Fitting a minibinder to a TonB-dependent receptor

The surface this binder covers is a patch of beta strands and neighbouring loops, where exposed phenylalanine and leucine side chains lie among serines, threonines and asparagines. It belongs to a TonB-dependent receptor from a Flavobacteriaceae bacterium, and the sequence may represent just one domain.

Target sequence: MKISTKTRMIIATCLILTASISYSQQLITGNILDDSGKQIAFASVIEPETSFGTTTNKKGEFTLNIKKLPTKVTISSLNHIQKTIVVNSTENITVILQNRKKKKSSKE

The starting minibinder, 75 residues long: SLEEYIKKVKKKIENFSPDVREEVEEYLDAVREYYEKNKDEEDEEELEEDLQRSIRRFLRAAEAAENQREALAAA

Folding the sequences together gives this model.
């Protein structure tokens, strides 16, 4: 039995009533900020269970594809303490990271 | 060493899409800058290990993002 492209999309939806949409619809967006509200560029956002992940852009924004909810997501950055959060929905999220250590130069 | 590891990463990402490759290279530049600012104030061996670990995480995330885009485009 040959399956057309349209039929493949329909079957994927039927197999996982909302999960095939979740495959493309379970995109988590968010922003990563430091404790002073500045955007953190080049942070890593990884789902440990699947090793799926993404990075933040220069504006601290990310889009992550996840398999299912709820799930854990680990955020790490060059200058900040790694943080693991639990994501319960696909709503846009904001994550605040704490600065890793007190530095001799306190800013910039 | 950190520079040797950075060279390996740059070679690995040569085949990535231009957007992802540029992002990884900008990240690597930020890592070098961080290293130069902090190598005199921290244990150099610990700093290099931390930075290599951070690069490994970022590269994994960048690879995952590249694969995610390919999967969506194929659908």
């Amino acid at each position: 039995m040959k399956i057309s492209t349209k039929t493949r999309m329909i079957i994927a939806t039927c197999l996982i009533l909302t999960a095939s949409i979740s495959y493309s619809q379970q995109l988590i967006t968010g922003n990563i900020l430091d404790d002073s509200g500045k955007q953190i560029a080049f942070a890593s956002v990884i789902e440990p269970e699947t090793s799926f992940g993404t990075t933040t852009n220069k504006k601290g924004e990310f889009t992550l594809n996840i398999k299912k909810l709820p799930t854990k997501v680990t955020i790490s950055s060059l200058n900040h303490i790694q943080k693991t959060i639990v994501v319960n929905s696909t709503e846009n999220i904001t994550v605040i990271l704490q600065n890793r250590k007190k530095k001799k130069s306190s800013k910039e | 060493s950190l520079e040797e590891y950075i060279k390996k990463v740059k070679k690995k990402i040569e085949n990535f899409s231009p957007d992802v490759r540029e992002e990884v290279e900008e990240y690597l530049d930020a890592v070098r800058e961080y290293y130069e600012k902090n190598k005199d104030e921290e244990d150099e061996e610990e700093l290099e290990e931390d930075l290599q670990r951070s690069i490994r995480r970022f590269l994994r995330a960048a690879e995952a993002a590249e694969n995610q885009r390919e999967a969506l485009a194929a659908a």

The binder's second helix lies across target Phe42 and Leu78, and its third runs from target Leu78 past Ser44 to the strand spanning Phe52 to Thr55. Every structure and binding effect described here is computed, not measured. Each step mutates the best binder so far, called the template, and is compared with it.

Q: What do Glu23→Asn, Glu26→Leu and Tyr27→Met do in helix 2? All three original residues rest against target Phe42, while Glu23 also hydrogen-bonds to target Thr55 and Glu26 forms a salt bridge with target Lys58.

A: The ranking is about level, and the template stays. Leu26 and Met27 keep contact with target Phe42, but the salt bridge and hydrogen bond disappear. Either those polar links add little, or the new packing offsets their loss.

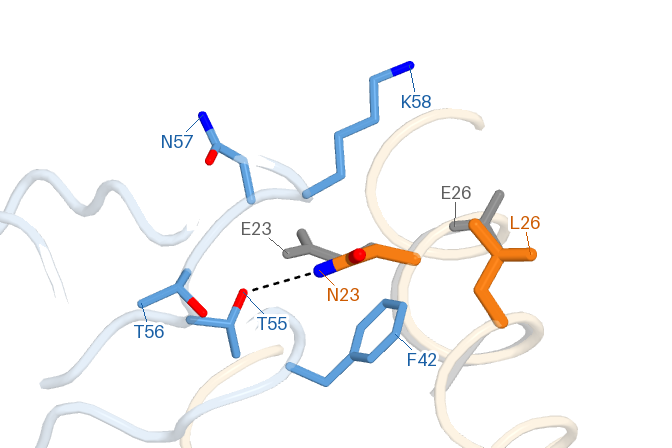
Glu23→Asn and Glu26→Leu, with old side chains gray, new ones orange, and target residues including Phe42, Thr55 and Lys58 blue. Throughout, dashed lines are the polar contacts of just the one model drawn; the text follows the consensus of the predictions, so the two can differ.

Q: What if Glu23→Asn comes with Ala30→Tyr instead? Ala30, further along helix 2, only grazes target Leu78.

A: This pair ranks higher and becomes the template. Asn23 hydrogen-bonds to target Thr55 and the backbone of Thr56. Tyr30 reaches target Phe42 and Leu78, although binder Val31 loses its contact with the latter. The ring probably fills space that alanine left empty, and it may help seat Asn23, which made neither bond in the previous step.

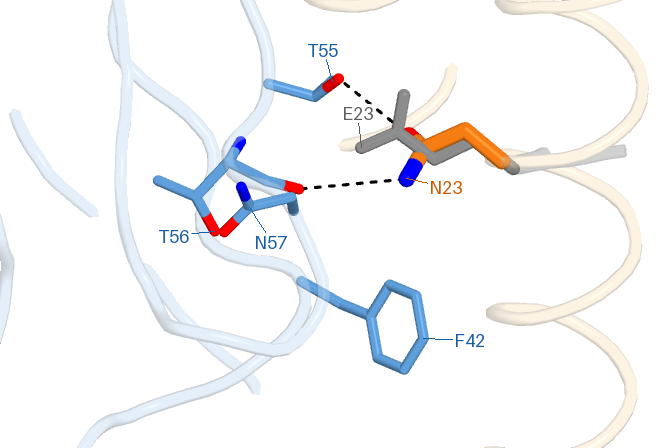
Glu23→Asn beside target Phe42, Thr55 and Thr56.

Q: How do Tyr27→Ile and Ala62→Gly fare? Tyr27 leans on target Phe42, and Ala62 in helix 3 brushes target Thr55.

A: The predicted effect is strongly negative, so both are dropped. No reliable bound arrangement emerges, leaving no contacts to interpret. Beta-branched isoleucine and flexible glycine could each unsettle a helix where it faces the target.

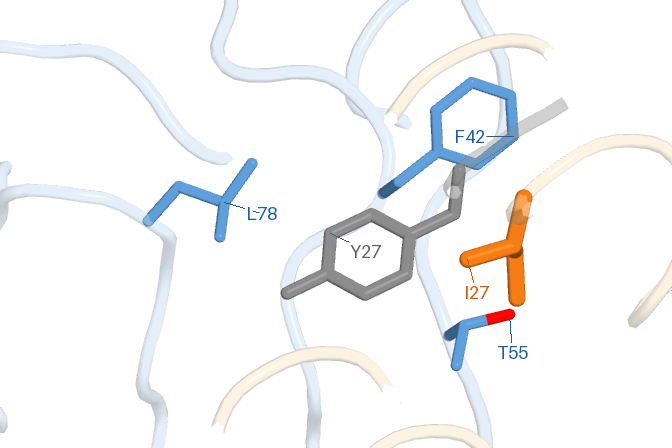
Tyr27→Ile with target Phe42, Thr55 and Leu78.

Q: What follows from Ala61→Tyr and Ala65→Ile in helix 3? Ala61 sits against target Ser44 and Ile46. Ala65 touches target Thr54 and shares a backbone hydrogen bond with target Gly53.

A: The variant ranks far lower and is discarded. It cannot be placed on the target with confidence. The helix runs close to the strands here, so crowding is plausible, though either mutation could be responsible.

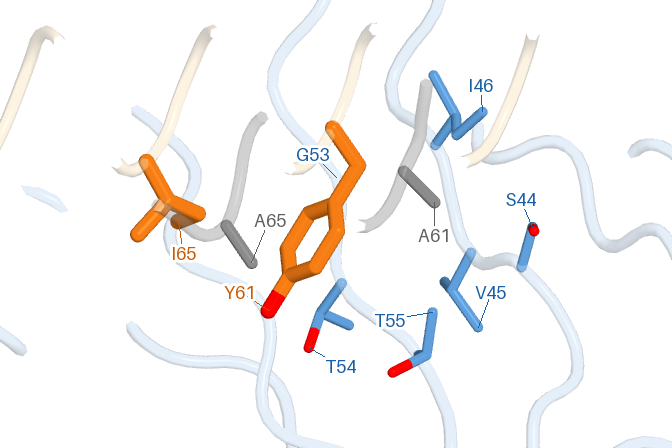
Ala61→Tyr and Ala65→Ile with target Ser44, Ile46, Gly53 and Thr54.

Q: And Arg57→Lys with Ala65→Ser? Arg57 in helix 3 skims target Ser44, Ser76 and Gln82, while Ala65 meets target Gly53 and Thr54.

A: Predicted binding hardly moves, and neither is kept. Both replacements reproduce the old contacts, as one might expect when charge and approximate size are preserved.

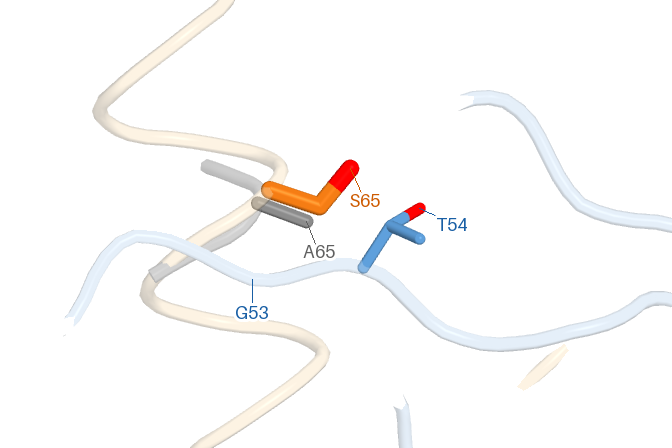
Ala65→Ser next to target Gly53 and Thr54.

Q: What happens with Asn23→Leu and Glu42→Arg? Asn23 bonds to target Thr55 and Thr56, whereas the binder's Glu42 lies in a loop with no lasting target contact.

A: The pair is predicted to diminish binding and is left behind. Leu23 rests on target Phe42, but its side chain cannot form hydrogen bonds, and Arg42 brings a positive charge near target Arg100. Either cost could outweigh a new hydrogen bond from binder Tyr34 to target Asn79.

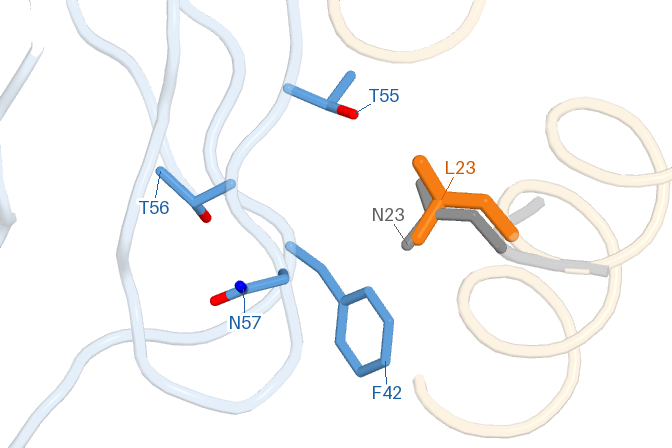
Asn23→Leu near target Phe42, Thr55 and Thr56.

Q: How does Tyr27→Met combine with Ala65→His? The tyrosine contacts target Phe42, and the alanine target Gly53 and Thr54.

A: The variant outperforms the template in silico and replaces it. Met27 stays on target Phe42 and His65 on target Thr54, though the Gly53 bond is gone. Elsewhere, binder Tyr34 hydrogen-bonds to target Asn79, binder Glu42 forms a salt bridge with target Lys102, and binder Phe58 makes a backbone hydrogen bond with target Ser44. These scattered gains suggest a small resettling of the binder, attributable to neither mutation alone.

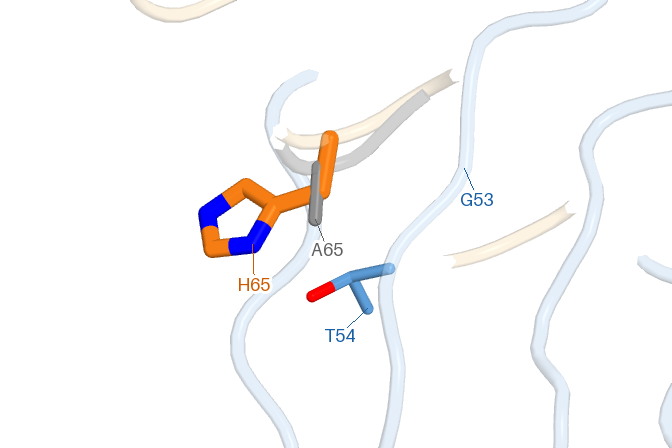
Ala65→His alongside target Gly53 and Thr54.

Q: What about Val20→Ile in helix 2 and Gln52→Glu in helix 3? Neither original residue touches the target consistently.

A: The predicted effect is positive, and both carry forward. The new residues also stay off the target. Binder His65 gains a hydrogen bond to target Thr54, while the salt bridge to target Lys102 disappears. The contacts do not clearly explain the gain, which may come from within the binder.

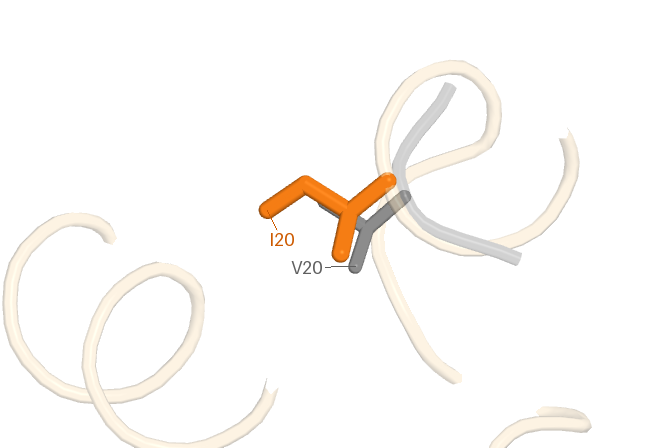
Val20→Ile, with no target residue near enough to draw.

Q: What comes of Asn23→Lys, Phe58→Val and His65→Leu together? Asn23 bonds to target Thr55 and Thr56, and His65 to target Thr54. Phe58 in helix 3 nestles against target Phe42, Ala43 and Thr55, with a backbone bond to Ser44.

A: This design underperforms badly in silico, and the template stands. Its bound position is too uncertain to read. Removing a central ring and two hydrogen-bonding side chains probably takes away too much, but their shares cannot be separated.

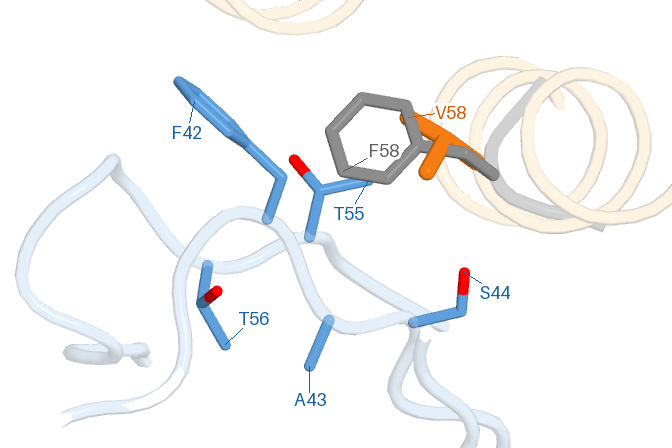
Phe58→Val, overlaid on the template's pose, with target Phe42, Ala43, Ser44 and Thr55.

Q: How about Phe58→Ile with Ala64→Gly? Phe58 covers target Phe42, Ala43 and Thr55, and Ala64, in the same helix, lies against target Gly53.

A: They rank far lower and are not adopted. Ile58 only brushes target Ser44 and Thr55, and Gly64 scarcely reaches the target's Ser51 to Gly53. Helix 2 picks up contacts with target Thr55, Leu78 and Asn79, but binder Tyr30 leaves target Ala41 and binder Arg57 loses a backbone bond with target Ser44. Isoleucine seems unable to fill the ring's place, and glycine may add to the cost.

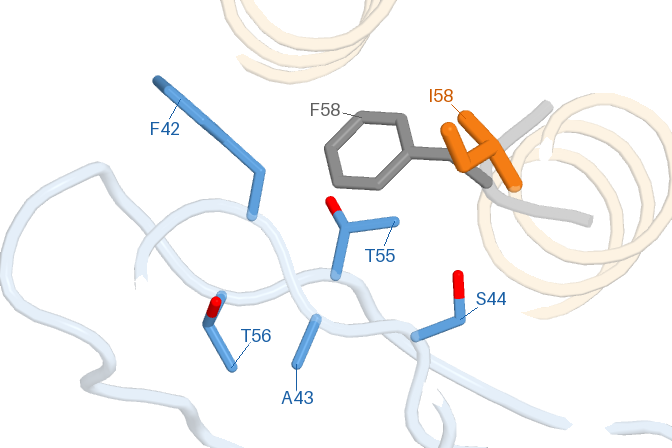
Phe58→Ile among target Phe42, Ala43, Ser44 and Thr55.

Q: What is the effect of Met27→Ile and Leu51→Phe? Met27 touches target Phe42, and Leu51 in helix 3 touches target Leu78.

A: They are predicted to diminish binding sharply, so the template is retained. No trustworthy complex results. Both variants carrying Ile27 fall steeply, hinting that branching near the backbone fits less well than tyrosine or methionine, but each carries another mutation too.

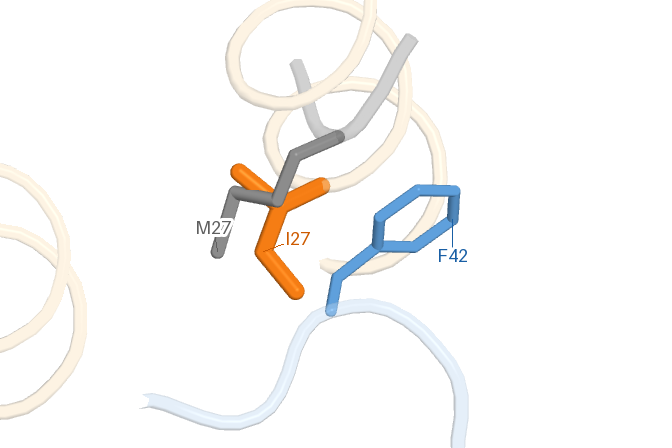
Met27→Ile beside target Phe42.

Q: Where do Arg57→His and His65→Trp lead? Arg57 has a backbone bond with target Ser44 but sits near the like charge of target Arg100. His65 touches and hydrogen-bonds to target Thr54.

A: The predicted effect is neutral, leaving the template as it is. His57 keeps the backbone bond without the charge conflict, and Trp65 rests on target Thr54 without a hydrogen bond. The changes may cancel, and position 65 apparently has room for a large ring.

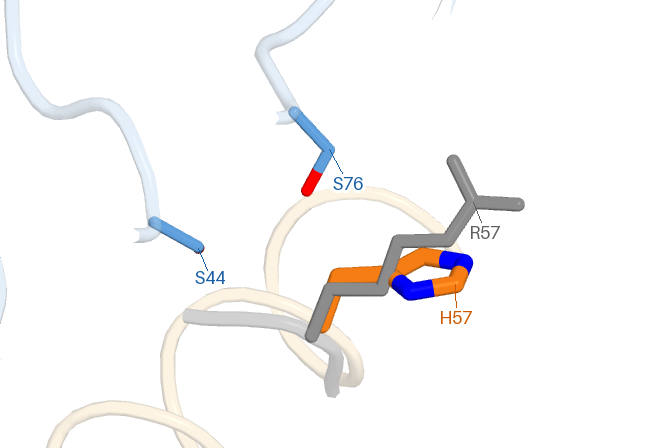
Arg57→His near target Ser44 and Ser76.

Q: What do Tyr5→Phe in helix 1, Glu41→Lys in helix 2 and Ala75→Gln at the binder's tail do? None of the original residues has a steady target partner.

A: The trio ranks higher and enters the template. The new side chains make no lasting target contact either, but binder Leu72 now meets target Gln25. Any benefit seems indirect, and its source is unclear.

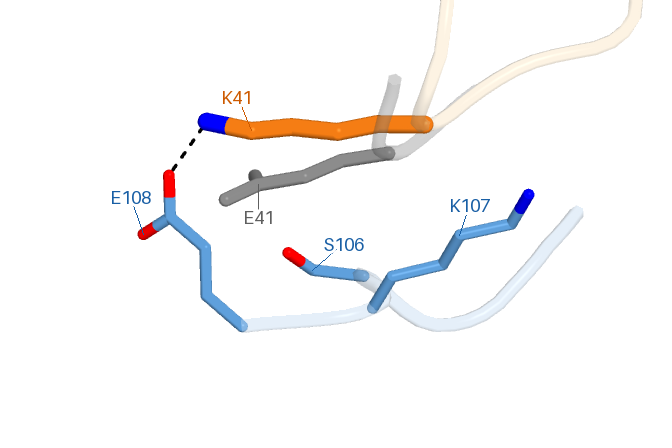
Glu41→Lys with target Ser106, Lys107 and Glu108.

Q: How does helix 3 respond to Ser54→Gly and Glu66→Gln? Ser54 rests against target Leu78, while Glu66 has no regular target contact.

A: The pair is predicted to boost binding and is kept. Gly54 only grazes target Leu78, and Gln66 remains unengaged. Binder Tyr34 also leaves that leucine, and binder Arg57 and Phe58 lose their backbone bonds with target Ser44. These losses do not explain the improvement, although extra room or reduced negative charge might.

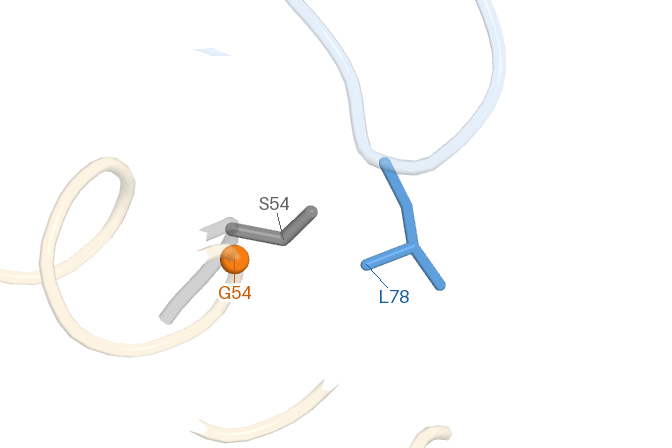
Ser54→Gly next to target Leu78.

Q: What if Tyr34→Met accompanies Leu51→Tyr? Tyr34 in helix 2 hydrogen-bonds to target Asn79, and Leu51 contacts target Leu78.

A: The variant roughly ties with the template, which stays. Both new residues lie against target Leu78, perhaps making up for the lost hydrogen bond. A ring is tolerated at position 51 here, which shifts suspicion toward Ile27 in the earlier pairing with Phe51.

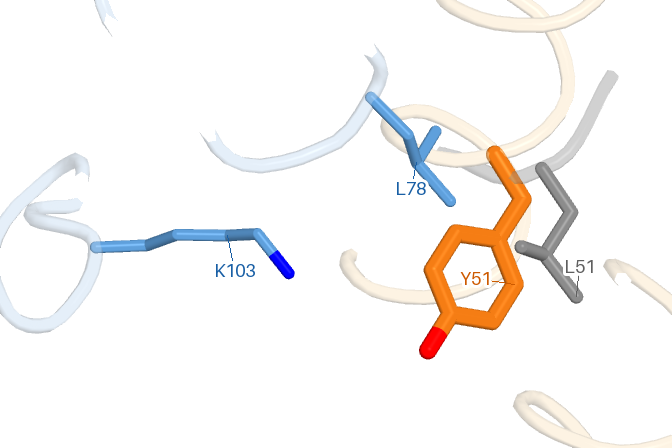
Leu51→Tyr with target Leu78 and Lys103.

Q: What results from Asn23→His and Lys41→Arg? Asn23 touches target Phe42 and bonds to Thr55 and Thr56, while Lys41 has no stable target contact.

A: The predicted effect is large and negative, and both are rejected. His23 makes only glancing contact with target Phe42 and Thr55, and Arg41 finds no target partner. Binder His65 loses its bond to target Thr54, though binder Arg57 regains its bond with target Ser44. The likeliest cause is that histidine cannot match asparagine's hydrogen-bonding geometry.

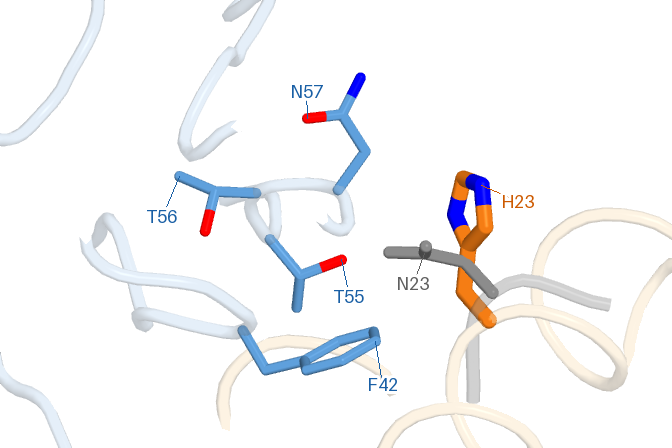
Asn23→His beside target Phe42, Thr55 and Thr56.

The best design overall is the template formed by the Ser54→Gly and Glu66→Gln step. It ranks far higher than the start, and its interface is predicted with confidence.

Final sequence: SLEEFIKKVKKKIENFSPDIRENVEEMLDYVREYYEKNKDKEDEEELEEDLERGIRRFLRAAEAHQNQREALAAQ

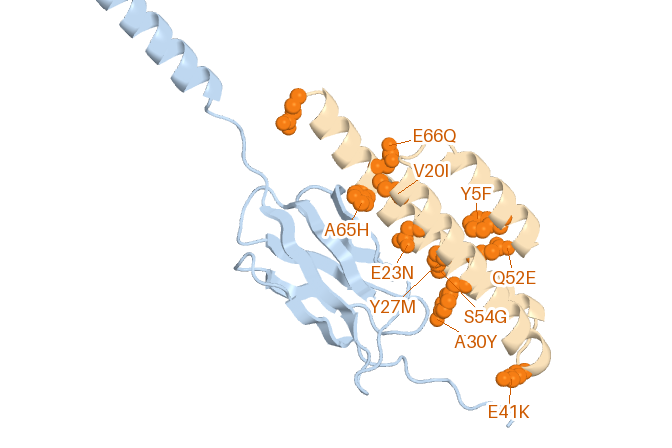
The whole final complex, with the target pale blue, the binder pale orange and side chains that differ from the start as orange spheres.

The predictions favor a binder that surrounds target Phe42 with aromatic and flexible side chains: phenylalanine at 58, tyrosine at 30 and methionine at 27, with Glu26 alongside. Leucine at 51 covers target Leu78, and tyrosine is tolerated there together with Met34. Around this core they favor asparagine at 23 for target Thr55 and Thr56, and histidine at 65 for target Thr54, although 65 accepts several sizes. Binder Tyr34 and Gln68 add hydrogen bonds to target Asn79 and Asn65, and alanines at 61 and 64 fit close to the strands.

Because mutations come in groups, the warnings are inferences. The predictions disfavor replacing Asn23 with leucine, lysine or histidine, trading Phe58 for valine or isoleucine, and placing isoleucine at 27, a large ring at 61 or added positive charge near target Arg100. Isoleucine or leucine at 65 and glycine at 62 or 64 appear only in designs that rank far lower, whereas glycine at 54 belongs to the best one.